A binder to this site on 6-carboxy-5,6,7,8-tetrahydropterin synthase, from an unclassified member of the Planctomycetota, faces a mixed chemical surface. Leucine, proline and phenylalanine lie among glutamates and other polar residues, mostly on helices. Covering nonpolar groups is generally favorable, whereas stripping water from charged neighbors is costly unless they gain new partners.

Target sequence: MPEPIVEIAHSEEFSASHRLHDPALSDEENRALYGLCNNPNGHGHNYELEVFVRGPVPASGMVMNLTDLMRLMREELLPRLDHKHLNHDVPFLEGIIPTAENIALAIWKELEEPIASFGEARLSRIRLRESRGNWVEVQAGPSTPTA

Starting binder, a 126-residue nanobody: QVQLVESGGGLVQAGGSLRLSCAASGRTNGLAIRGWFRQAPGKEREIVGAIHWYAGTTYYADSVRGRVTISRDYAQNTVYLQMNSLKPEDTAVYYCAAARSRNQNDWDFSSPDTYWGQGTQVTVSS

The predicted pose of the binder on its target:
């Protein structure tokens, strides 16, 4: 039987504004596709970001020190997102239409290597909630064989 | 691309202090260890110390222990080397380096993927 997998998590909140707009489309096509989210002046959300990490439980008893995960999110990630306009103020989102899906995927790319630098723990999944009823979740894909 | 630029070098009297800066630019995500090295004329490059960018843990070579402090500024993507009680033997070109790591206590900058700055001269007069 496979060993149980242990997953730990930390959650943070940030506020940001954005606009959903595709420069390859006409203004009329953008309004039809994105509706109210295409407002040229943008709109905002209070996002909740949950980051999940999994790995072996070593002699210390910790998959990853949760204080380290909290610090990584608060010091390295959130200052680049919080109180920002996601279309203009966030370099790692440049050229990306800032849908919840794309924001979560970009956050994945920002956190994956820093998390791995602590040891054997790996980023497992991210949940990004943009409102009470709407969230997206990014999960690790199938493992790639080690060469 | 990733660039590392050292600054703050110069001439200083023995017993004095100096603070070096290493500003990083480009996509530095995942370059988890940052280090300071030095190379005196006719000698091999040697580590002075290092910091894990995300964890904040530090390492210092025995030759400088107690005289140097490494710190970081997230907003400026900058690592500092504060050197005190300087000796003529500390005269060298000082380089900063950035590398990946898979362990908080592994200070291995030997990978070909390690990024290096151009160096800044520190000269300590008698």
């Amino acid at each position: 039987m496979p060993e149980p997998i242990v997953e730990i998590a930390h959650s943070e909140e940030f506020s940001a504004s954005h606009r959903l707009h595709d420069p390859a489309l006409s203004d009329e096509e953008n309004r039809a596709l994105y509706g109210l989210c295409n407002n040229p002046n943008g709109h905002g959300h209070n996002y909740e970001l949950e980051v999940f990490v999994r790995g072996p439980v070593p002699a210390s008893g910790m998959v990853m020190n949760l204080t380290d995960l909290m610090r990584l999110m608060r010091e390295e990630l959130l200052p680049r997102l919080d109180h920002k306009h996601l279309n203009h103020d966030v370099p790692f989102l440049e050229g990306i239409i800032p849908t919840a899906e794309n924001i979560a995927l970009a956050i994945w790319k920002e956190l994956e290597e820093p998390i791995a630098s602590f040891g054997e723990a790996r980023l497992s999944r991210i949940r990004l909630r943009e409102s009470r009823g709407n969230w997206v979740e990014v999960q690790a894909g199938p493992s790639t064989p080690t060469a | 691309q990733v660039q590392l630029v050292e600054s703050g070098g110069g001439l200083v009297q023995a017993g004095g202090s100096l603070r070096l800066s290493c500003a990083a630019s480009g996509r530095t995500n995942g370059l988890a260890i940052r280090g300071w090295f030095r190379q005196a004329p006719g000698k091999e490059r040697e580590i002075v110390g290092a910091i894990h960018w995300y964890a904040g843990t530090t390492y210092y070579a025995d030759s400088v222990r107690g005289r140097v402090t490494i710190s970081r500024d997230y907003a400026q993507n900058t690592v500092y080397l504060q050197m005190n009680s300087l000796k003529p033997e500390d005269t060298a070109v000082y380089y900063c380096a950035a590398a990946r790591s898979r362990n908080q206590n592994d200070w291995d900058f030997s990978s070909p993927d390690t990024y290096w700055g151009q160096g800044t001269q520190v000269t300590v007069s008698s």

Numbering is sequential along each chain and follows no antibody scheme. Structures and outcomes alike are computed rather than measured, with each effect drawn from a comparison of predicted interfaces.

Initially, all three binding loops (CDRs) meet the target. In CDR1, Arg27 and Asn29 engage target Glu110. In CDR2, His52 and Trp53 hydrogen-bond to target Ser117 and Glu76, respectively, while Tyr54 and Ala55 cover target Phe118. CDR3 reaches target Glu113, Ser117 and Phe118, and framework Tyr74 meets target Glu75. Each candidate is made from, and compared with, the best design so far, called the working design.

## Candidate 1: position 100

With binder arginine 100 changed to lysine, predicted binding strength seems about level with the working design's. The CDR3 arginine forms a salt bridge with target Glu113, whereas lysine keeps the charge but finds no lasting contact. The bridge appears dispensable, and the edit is not adopted.

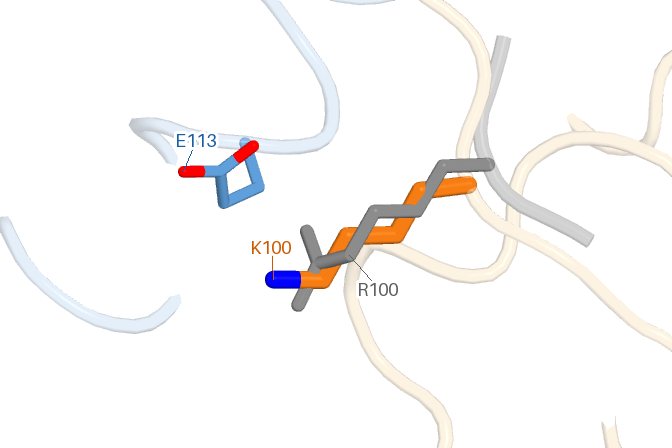
Arginine 100 to lysine beside target Glu113, with the old side chain gray, the new one orange and the target blue. These views use one predicted model apiece and draw its polar contacts as dashes; the discussion ignores those that don't recur across predictions.

## Candidate 2: positions 30 and 54

With glycine 30 to lysine and tyrosine 54 to glutamine in place, the binder is predicted to underperform the working design by far. Binder Gly30 only grazes target Glu113 and Pro114, but Tyr54 lies against target Leu72, Glu76, Pro114 and Phe118. The variant cannot be placed reliably and is dropped. Losing the broad aromatic ring is a plausible cause, although the edits are not separated.

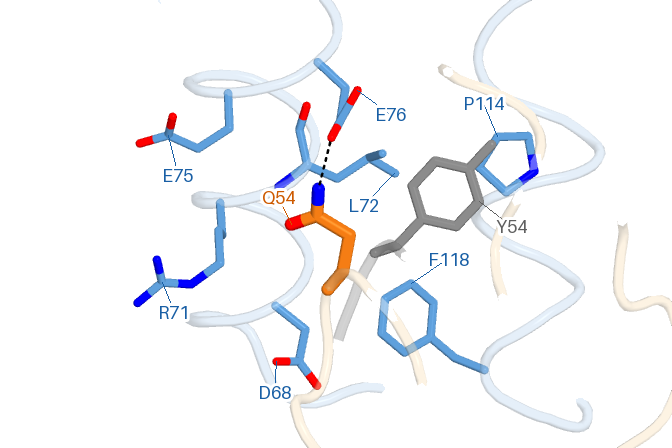
Tyrosine 54 to glutamine, with target residues including Leu72, Glu76, Pro114 and Phe118.

## Candidate 3: position 29

The asparagine 29 to tyrosine variant is compared with the working design, and its predicted binding is judged far worse. In CDR1, Asn29 hydrogen-bonds to the backbone of target Glu110 and rests against that residue and Pro114. Tyrosine still touches Glu110 but bonds to target Arg80 instead. The new contact apparently cannot replace the short amide's fit against the helix, so asparagine stays.

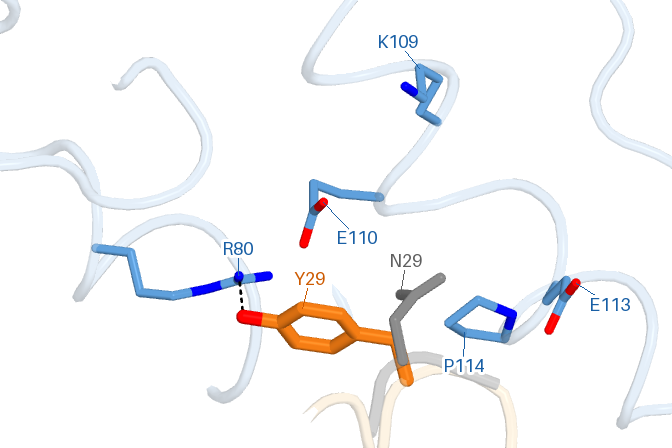
Asparagine 29 to tyrosine, with target residues including Arg80, Glu110 and Pro114.

## Candidate 4: position 102

For arginine 102 to histidine, we would expect binding roughly on par with the working design's. The edit removes a CDR3 positive charge near target Arg122, leaving histidine to skim target Ala116 through Gly119. Binder Asn29 also loses its hydrogen bond to the target backbone, which may offset any relief of repulsion. The working design is unchanged.

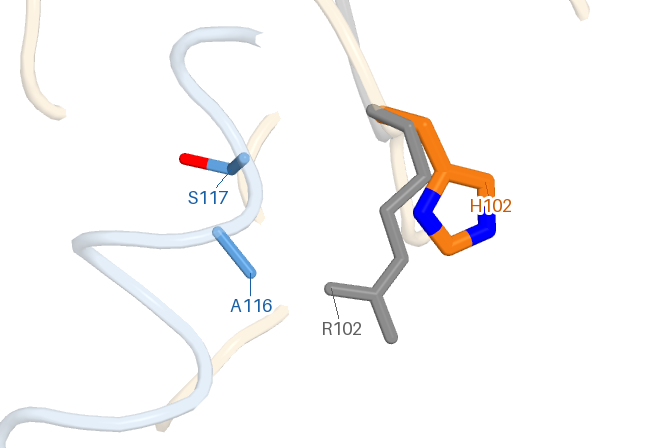
Arginine 102 to histidine beside target Ala116 and Ser117.

## Candidate 5: positions 30 and 54

With glycine 30 to aspartate and tyrosine 54 to lysine, modelled binding strength seems far lower than the working design's. No dependable binding geometry emerges, and neither edit is kept. Lysine would bring charge to the largely nonpolar patch that Tyr54 covers, and aspartate would lie near target Glu113, so either could be responsible.

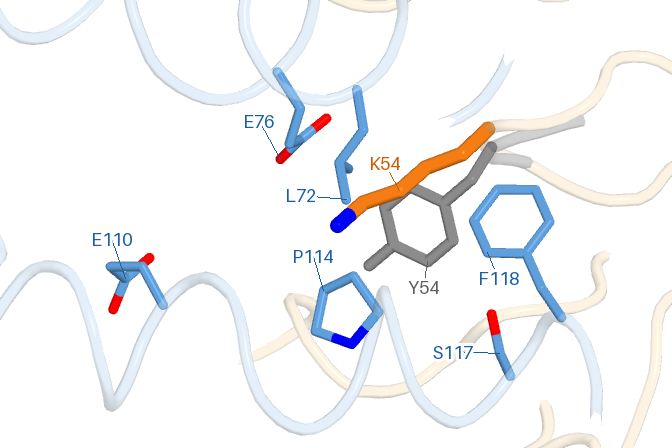
Tyrosine 54 to lysine, overlaid on the working design's pose, near target Leu72, Glu76, Pro114 and Phe118.

## Candidate 6: position 52

With histidine 52 to tyrosine in place, the binder is predicted to fall far short of the working design. His52 hydrogen-bonds to both backbone and side chain of target Ser117 and leans on Phe118. The variant has no trustworthy placement, suggesting that the longer ring cannot reproduce this polar fit. Histidine is retained.

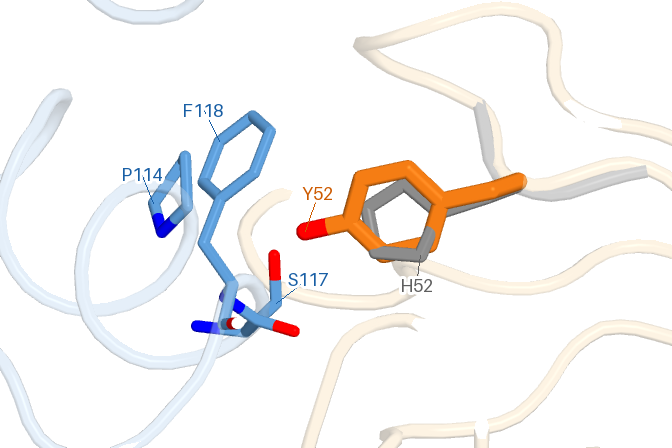
Histidine 52 to tyrosine, overlaid on the working design's pose, near target Pro114, Ser117 and Phe118.

## Candidate 7: positions 32 and 103

Alanine 32 to glutamine and asparagine 103 to tyrosine are assessed together, and computed binding is judged far worse than the working design's. Binder Ala32 lightly touches target Ser117, to which binder Asn103 makes a hydrogen bond between backbones. Larger side chains might crowd this close approach, but the variant's orientation is too uncertain to tell. Both edits are discarded.

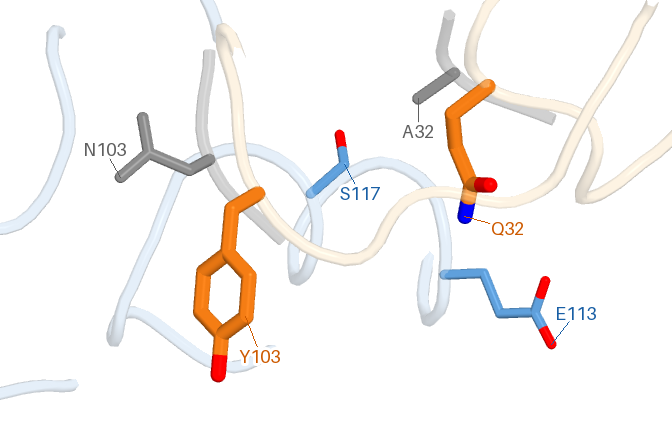
Asparagine 103 to tyrosine and alanine 32 to glutamine, with target Glu113 and Ser117.

## Candidate 8: positions 29 and 30

For asparagine 29 to leucine with glycine 30 to arginine, we would expect binding far weaker than the working design's. Leucine contacts target Glu76, Glu110 and Pro114, but its side chain cannot hydrogen-bond as asparagine's can. Arginine only brushes target Lys109 and Glu113. Binder Tyr74 gains contact with target Arg71 while losing its bond to Glu75. Neither edit is kept, and the result fits a need for asparagine without isolating it.

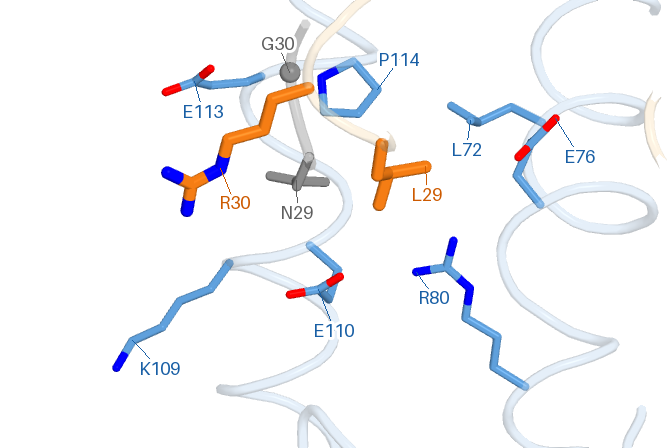
Asparagine 29 to leucine and glycine 30 to arginine, near target Glu76, Lys109, Glu110, Glu113 and Pro114.

## Candidate 9: position 100

Predicted binding strength for arginine 100 to serine seems about level with the working design's. Like lysine, serine gives up the salt bridge to target Glu113 without a steady replacement. Arginine stays, but both results suggest that this ion pair adds little, perhaps because water competes well for its charges.

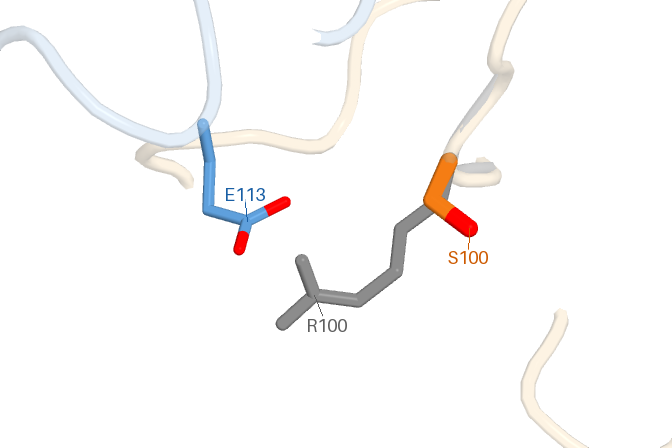
Arginine 100 to serine beside target Glu113.

## Candidate 10: positions 29 and 55

With asparagine 29 to tyrosine and alanine 55 to methionine in place, the binder is predicted to underperform the working design greatly. The original residues hold target Glu110 and Phe118, respectively, whereas the variant lacks a convincing fit and is set aside. Tyr29 alone is already very unfavorable, so methionine's own effect remains unknown.

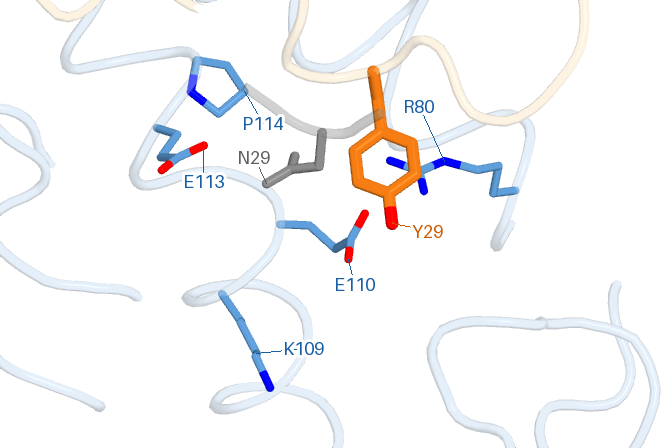
Asparagine 29 to tyrosine, with target Arg80, Lys109, Glu110, Glu113 and Pro114.

## Candidate 11: position 54

The tyrosine 54 to methionine variant is weighed against the working design, and its predicted binding is judged worse. Methionine keeps contact with target Leu72, Glu76 and Phe118 and adds Arg71, to which its backbone hydrogen-bonds. However, it misses Pro114, and binder Asn29 loses its hold on target Glu110 and Pro114. Tyrosine is retained, and its rigid ring may help seat CDR1 in a way that a flexible chain does not.

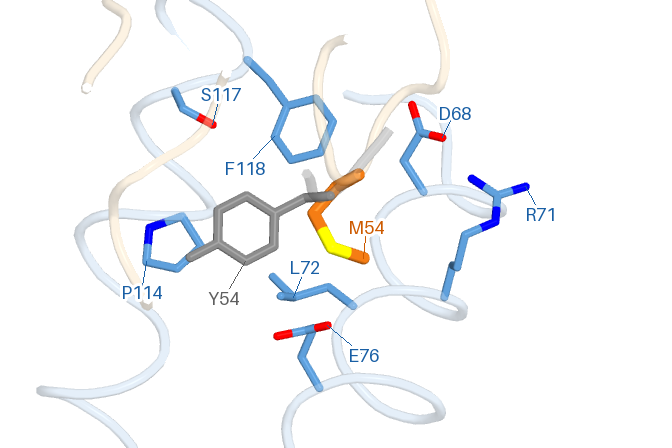
Tyrosine 54 to methionine, near target Arg71, Leu72, Glu76, Pro114 and Phe118.

## Candidate 12: positions 30 and 32

For glycine 30 to tyrosine with alanine 32 to isoleucine, we would expect weaker binding than the working design's. Both CDR1 positions turn glancing contacts into packing, Tyr30 against target Glu113 and Ile32 against Ser117. Meanwhile binder Asn29 leaves target Pro114, and binder Trp53 and Tyr74 lose their hydrogen bonds to target Glu76 and Glu75. The added bulk may shift the binder, and the pair is not adopted.

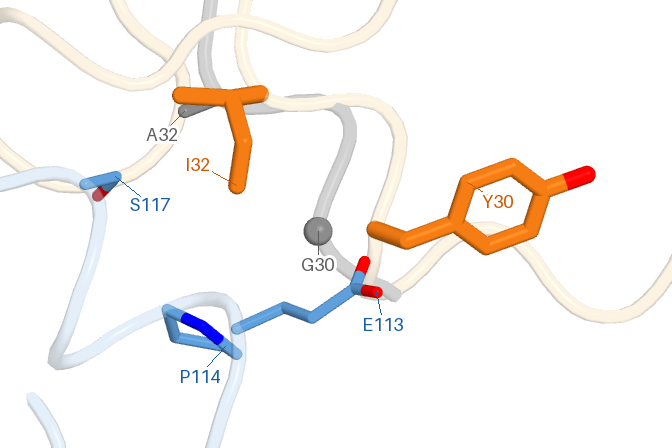
Alanine 32 to isoleucine and glycine 30 to tyrosine, with target Glu113, Pro114 and Ser117.

## Candidate 13: positions 52 and 54

With histidine 52 to leucine and tyrosine 54 to leucine, computed binding strength seems far lower than the working design's. No reliable complex is obtained, and both edits are dropped. Leucine offers neither histidine's hydrogen bonds to target Ser117 nor tyrosine's reach from target Leu72 to Pro114, so nonpolar character alone appears insufficient for this pair.

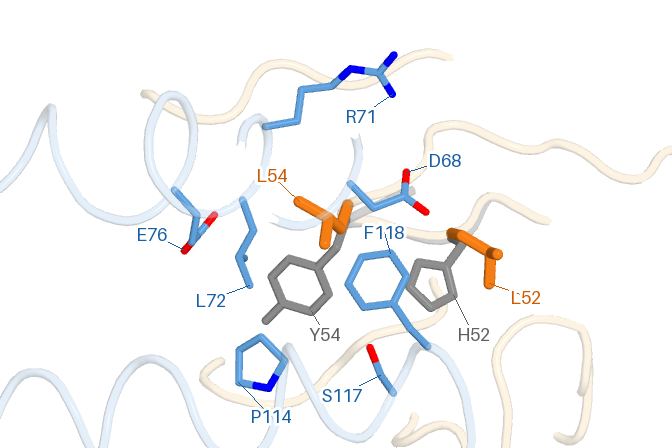
Tyrosine 54 to leucine and histidine 52 to leucine, overlaid on the working design's pose, near target Leu72, Pro114, Ser117 and Phe118.

## Candidate 14: position 55

With alanine 55 to leucine in place, the binder is predicted to trail the working design by a wide margin. Leucine preserves contact with target Phe118 and adds Asp68, but hydrogen bonds disappear between binder Tyr74 and target Glu75 and between binder Asn103 and target Ser117. The larger side chain probably props the surfaces apart, and alanine stays.

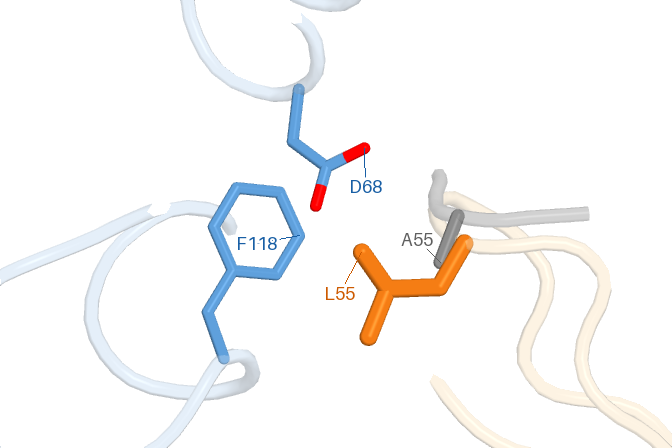
Alanine 55 to leucine beside target Asp68 and Phe118.

## Candidate 15: positions 30 and 57

Glycine 30 to tyrosine and threonine 57 to asparagine are assessed together, and predicted binding is judged better than the working design's. Tyr30 settles against target Glu113, which glycine hardly reaches, and binder Arg27 gains a hydrogen bond to the backbone of target Lys109. Position 57, in CDR2, has no lasting target contact before or after. Binder Asn29 stops packing against target Glu110, and the bonds from binder Trp53 and Tyr74 are again lost.

Both edits enter the working design. Because candidate 12 shares Tyr30 and those broken bonds, the contrast may reflect a cost of Ile32, a benefit of Asn57, or both.

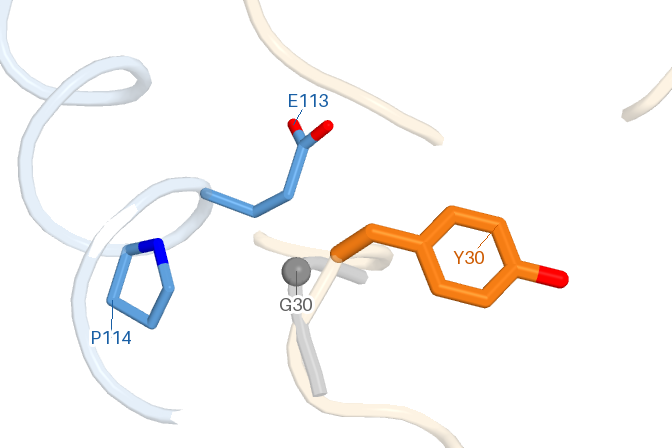
Glycine 30 to tyrosine beside target Glu113 and Pro114.

## Candidate 16: position 106

For aspartate 106 to asparagine, we would expect stronger binding than the working design's. Neither residue makes steady contact with the target, but binder Arg102, also in CDR3, now rests against target Ala116. The effect is presumably indirect: removing a negative charge may adjust the loop or ease the approach to a glutamate-rich surface. The edit is carried forward.

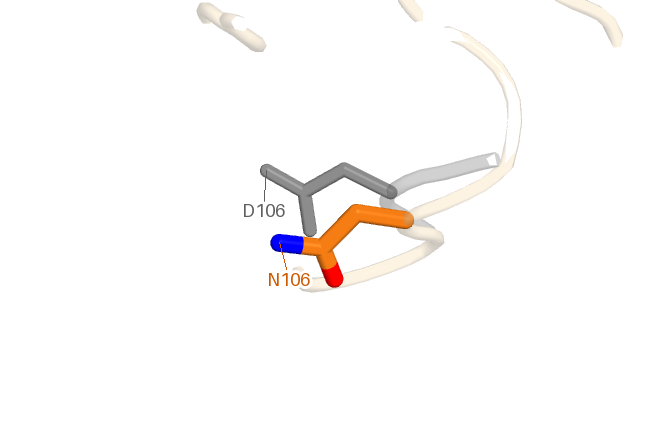
Aspartate 106 to asparagine, with no target residue close enough to be drawn.

## Candidate 17: positions 32 and 104

With alanine 32 to serine and glutamine 104 to threonine, predicted binding strength seems higher than the working design's. Ser32, like alanine, only grazes target Ser117. Gln104 by this stage merely brushes target Asp68, Ser117 and Phe118, whereas threonine packs against Phe118, and binder Arg102 gains a hydrogen bond between its backbone and that of target Gly119. The short, branched threonine may let CDR3 settle closer, although the edits are not tested separately. Both are kept.

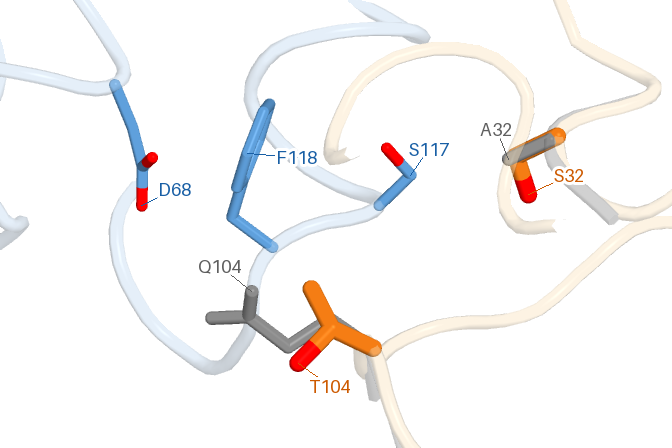
Glutamine 104 to threonine and alanine 32 to serine, with target Asp68, Ser117 and Phe118.

## The final design

Candidate 17 is the best design overall, with predicted binding far better than the starting nanobody's and a confidently modelled interface. It carries glycine 30 to tyrosine, alanine 32 to serine, threonine 57 to asparagine, glutamine 104 to threonine and aspartate 106 to asparagine.

Final sequence: QVQLVESGGGLVQAGGSLRLSCAASGRTNYLSIRGWFRQAPGKEREIVGAIHWYAGNTYYADSVRGRVTISRDYAQNTVYLQMNSLKPEDTAVYYCAAARSRNTNNWDFSSPDTYWGQGTQVTVSS

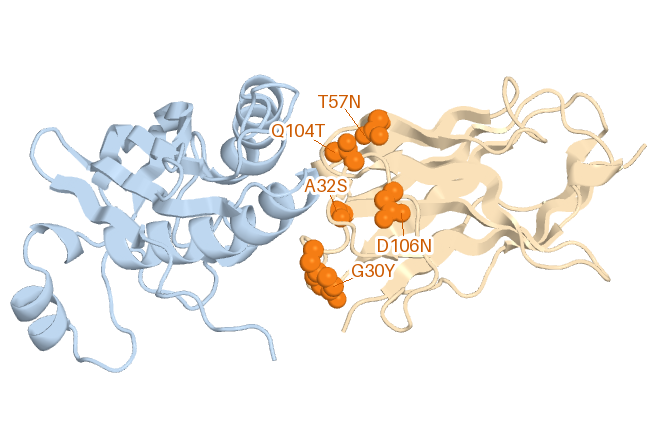
The final complex, with the target pale blue, the binder pale orange and side chains that differ from the start as orange spheres.

The predictions favor a nonpolar core flanked by hydrogen bonds to the target's backbone. In CDR2, this means an aromatic Tyr54 spanning target Leu72, Glu76, Pro114 and Phe118, a small Ala55 against target Phe118, and a compact, polar His52 bonded to target Ser117. In CDR1, it means the short amide of Asn29 at the backbone of target Lys109 and Glu110. In CDR3, the backbones of Arg102 and Asn103 pair with those of target Gly119 and Ser117.

Around this core, the predictions prefer neutral asparagine to aspartate at binder position 106. They also favor Tyr30 against target Glu113 and Thr104 against target Phe118, though only as tested alongside Asn57 and Ser32, respectively. Positive charge at binder position 100 or 102 appears optional in the starting design. The changes to avoid are replacing Asn29, His52 or Tyr54 and adding bulk at position 55, and possibly at 32, since a new contact can come at the expense of the fit elsewhere.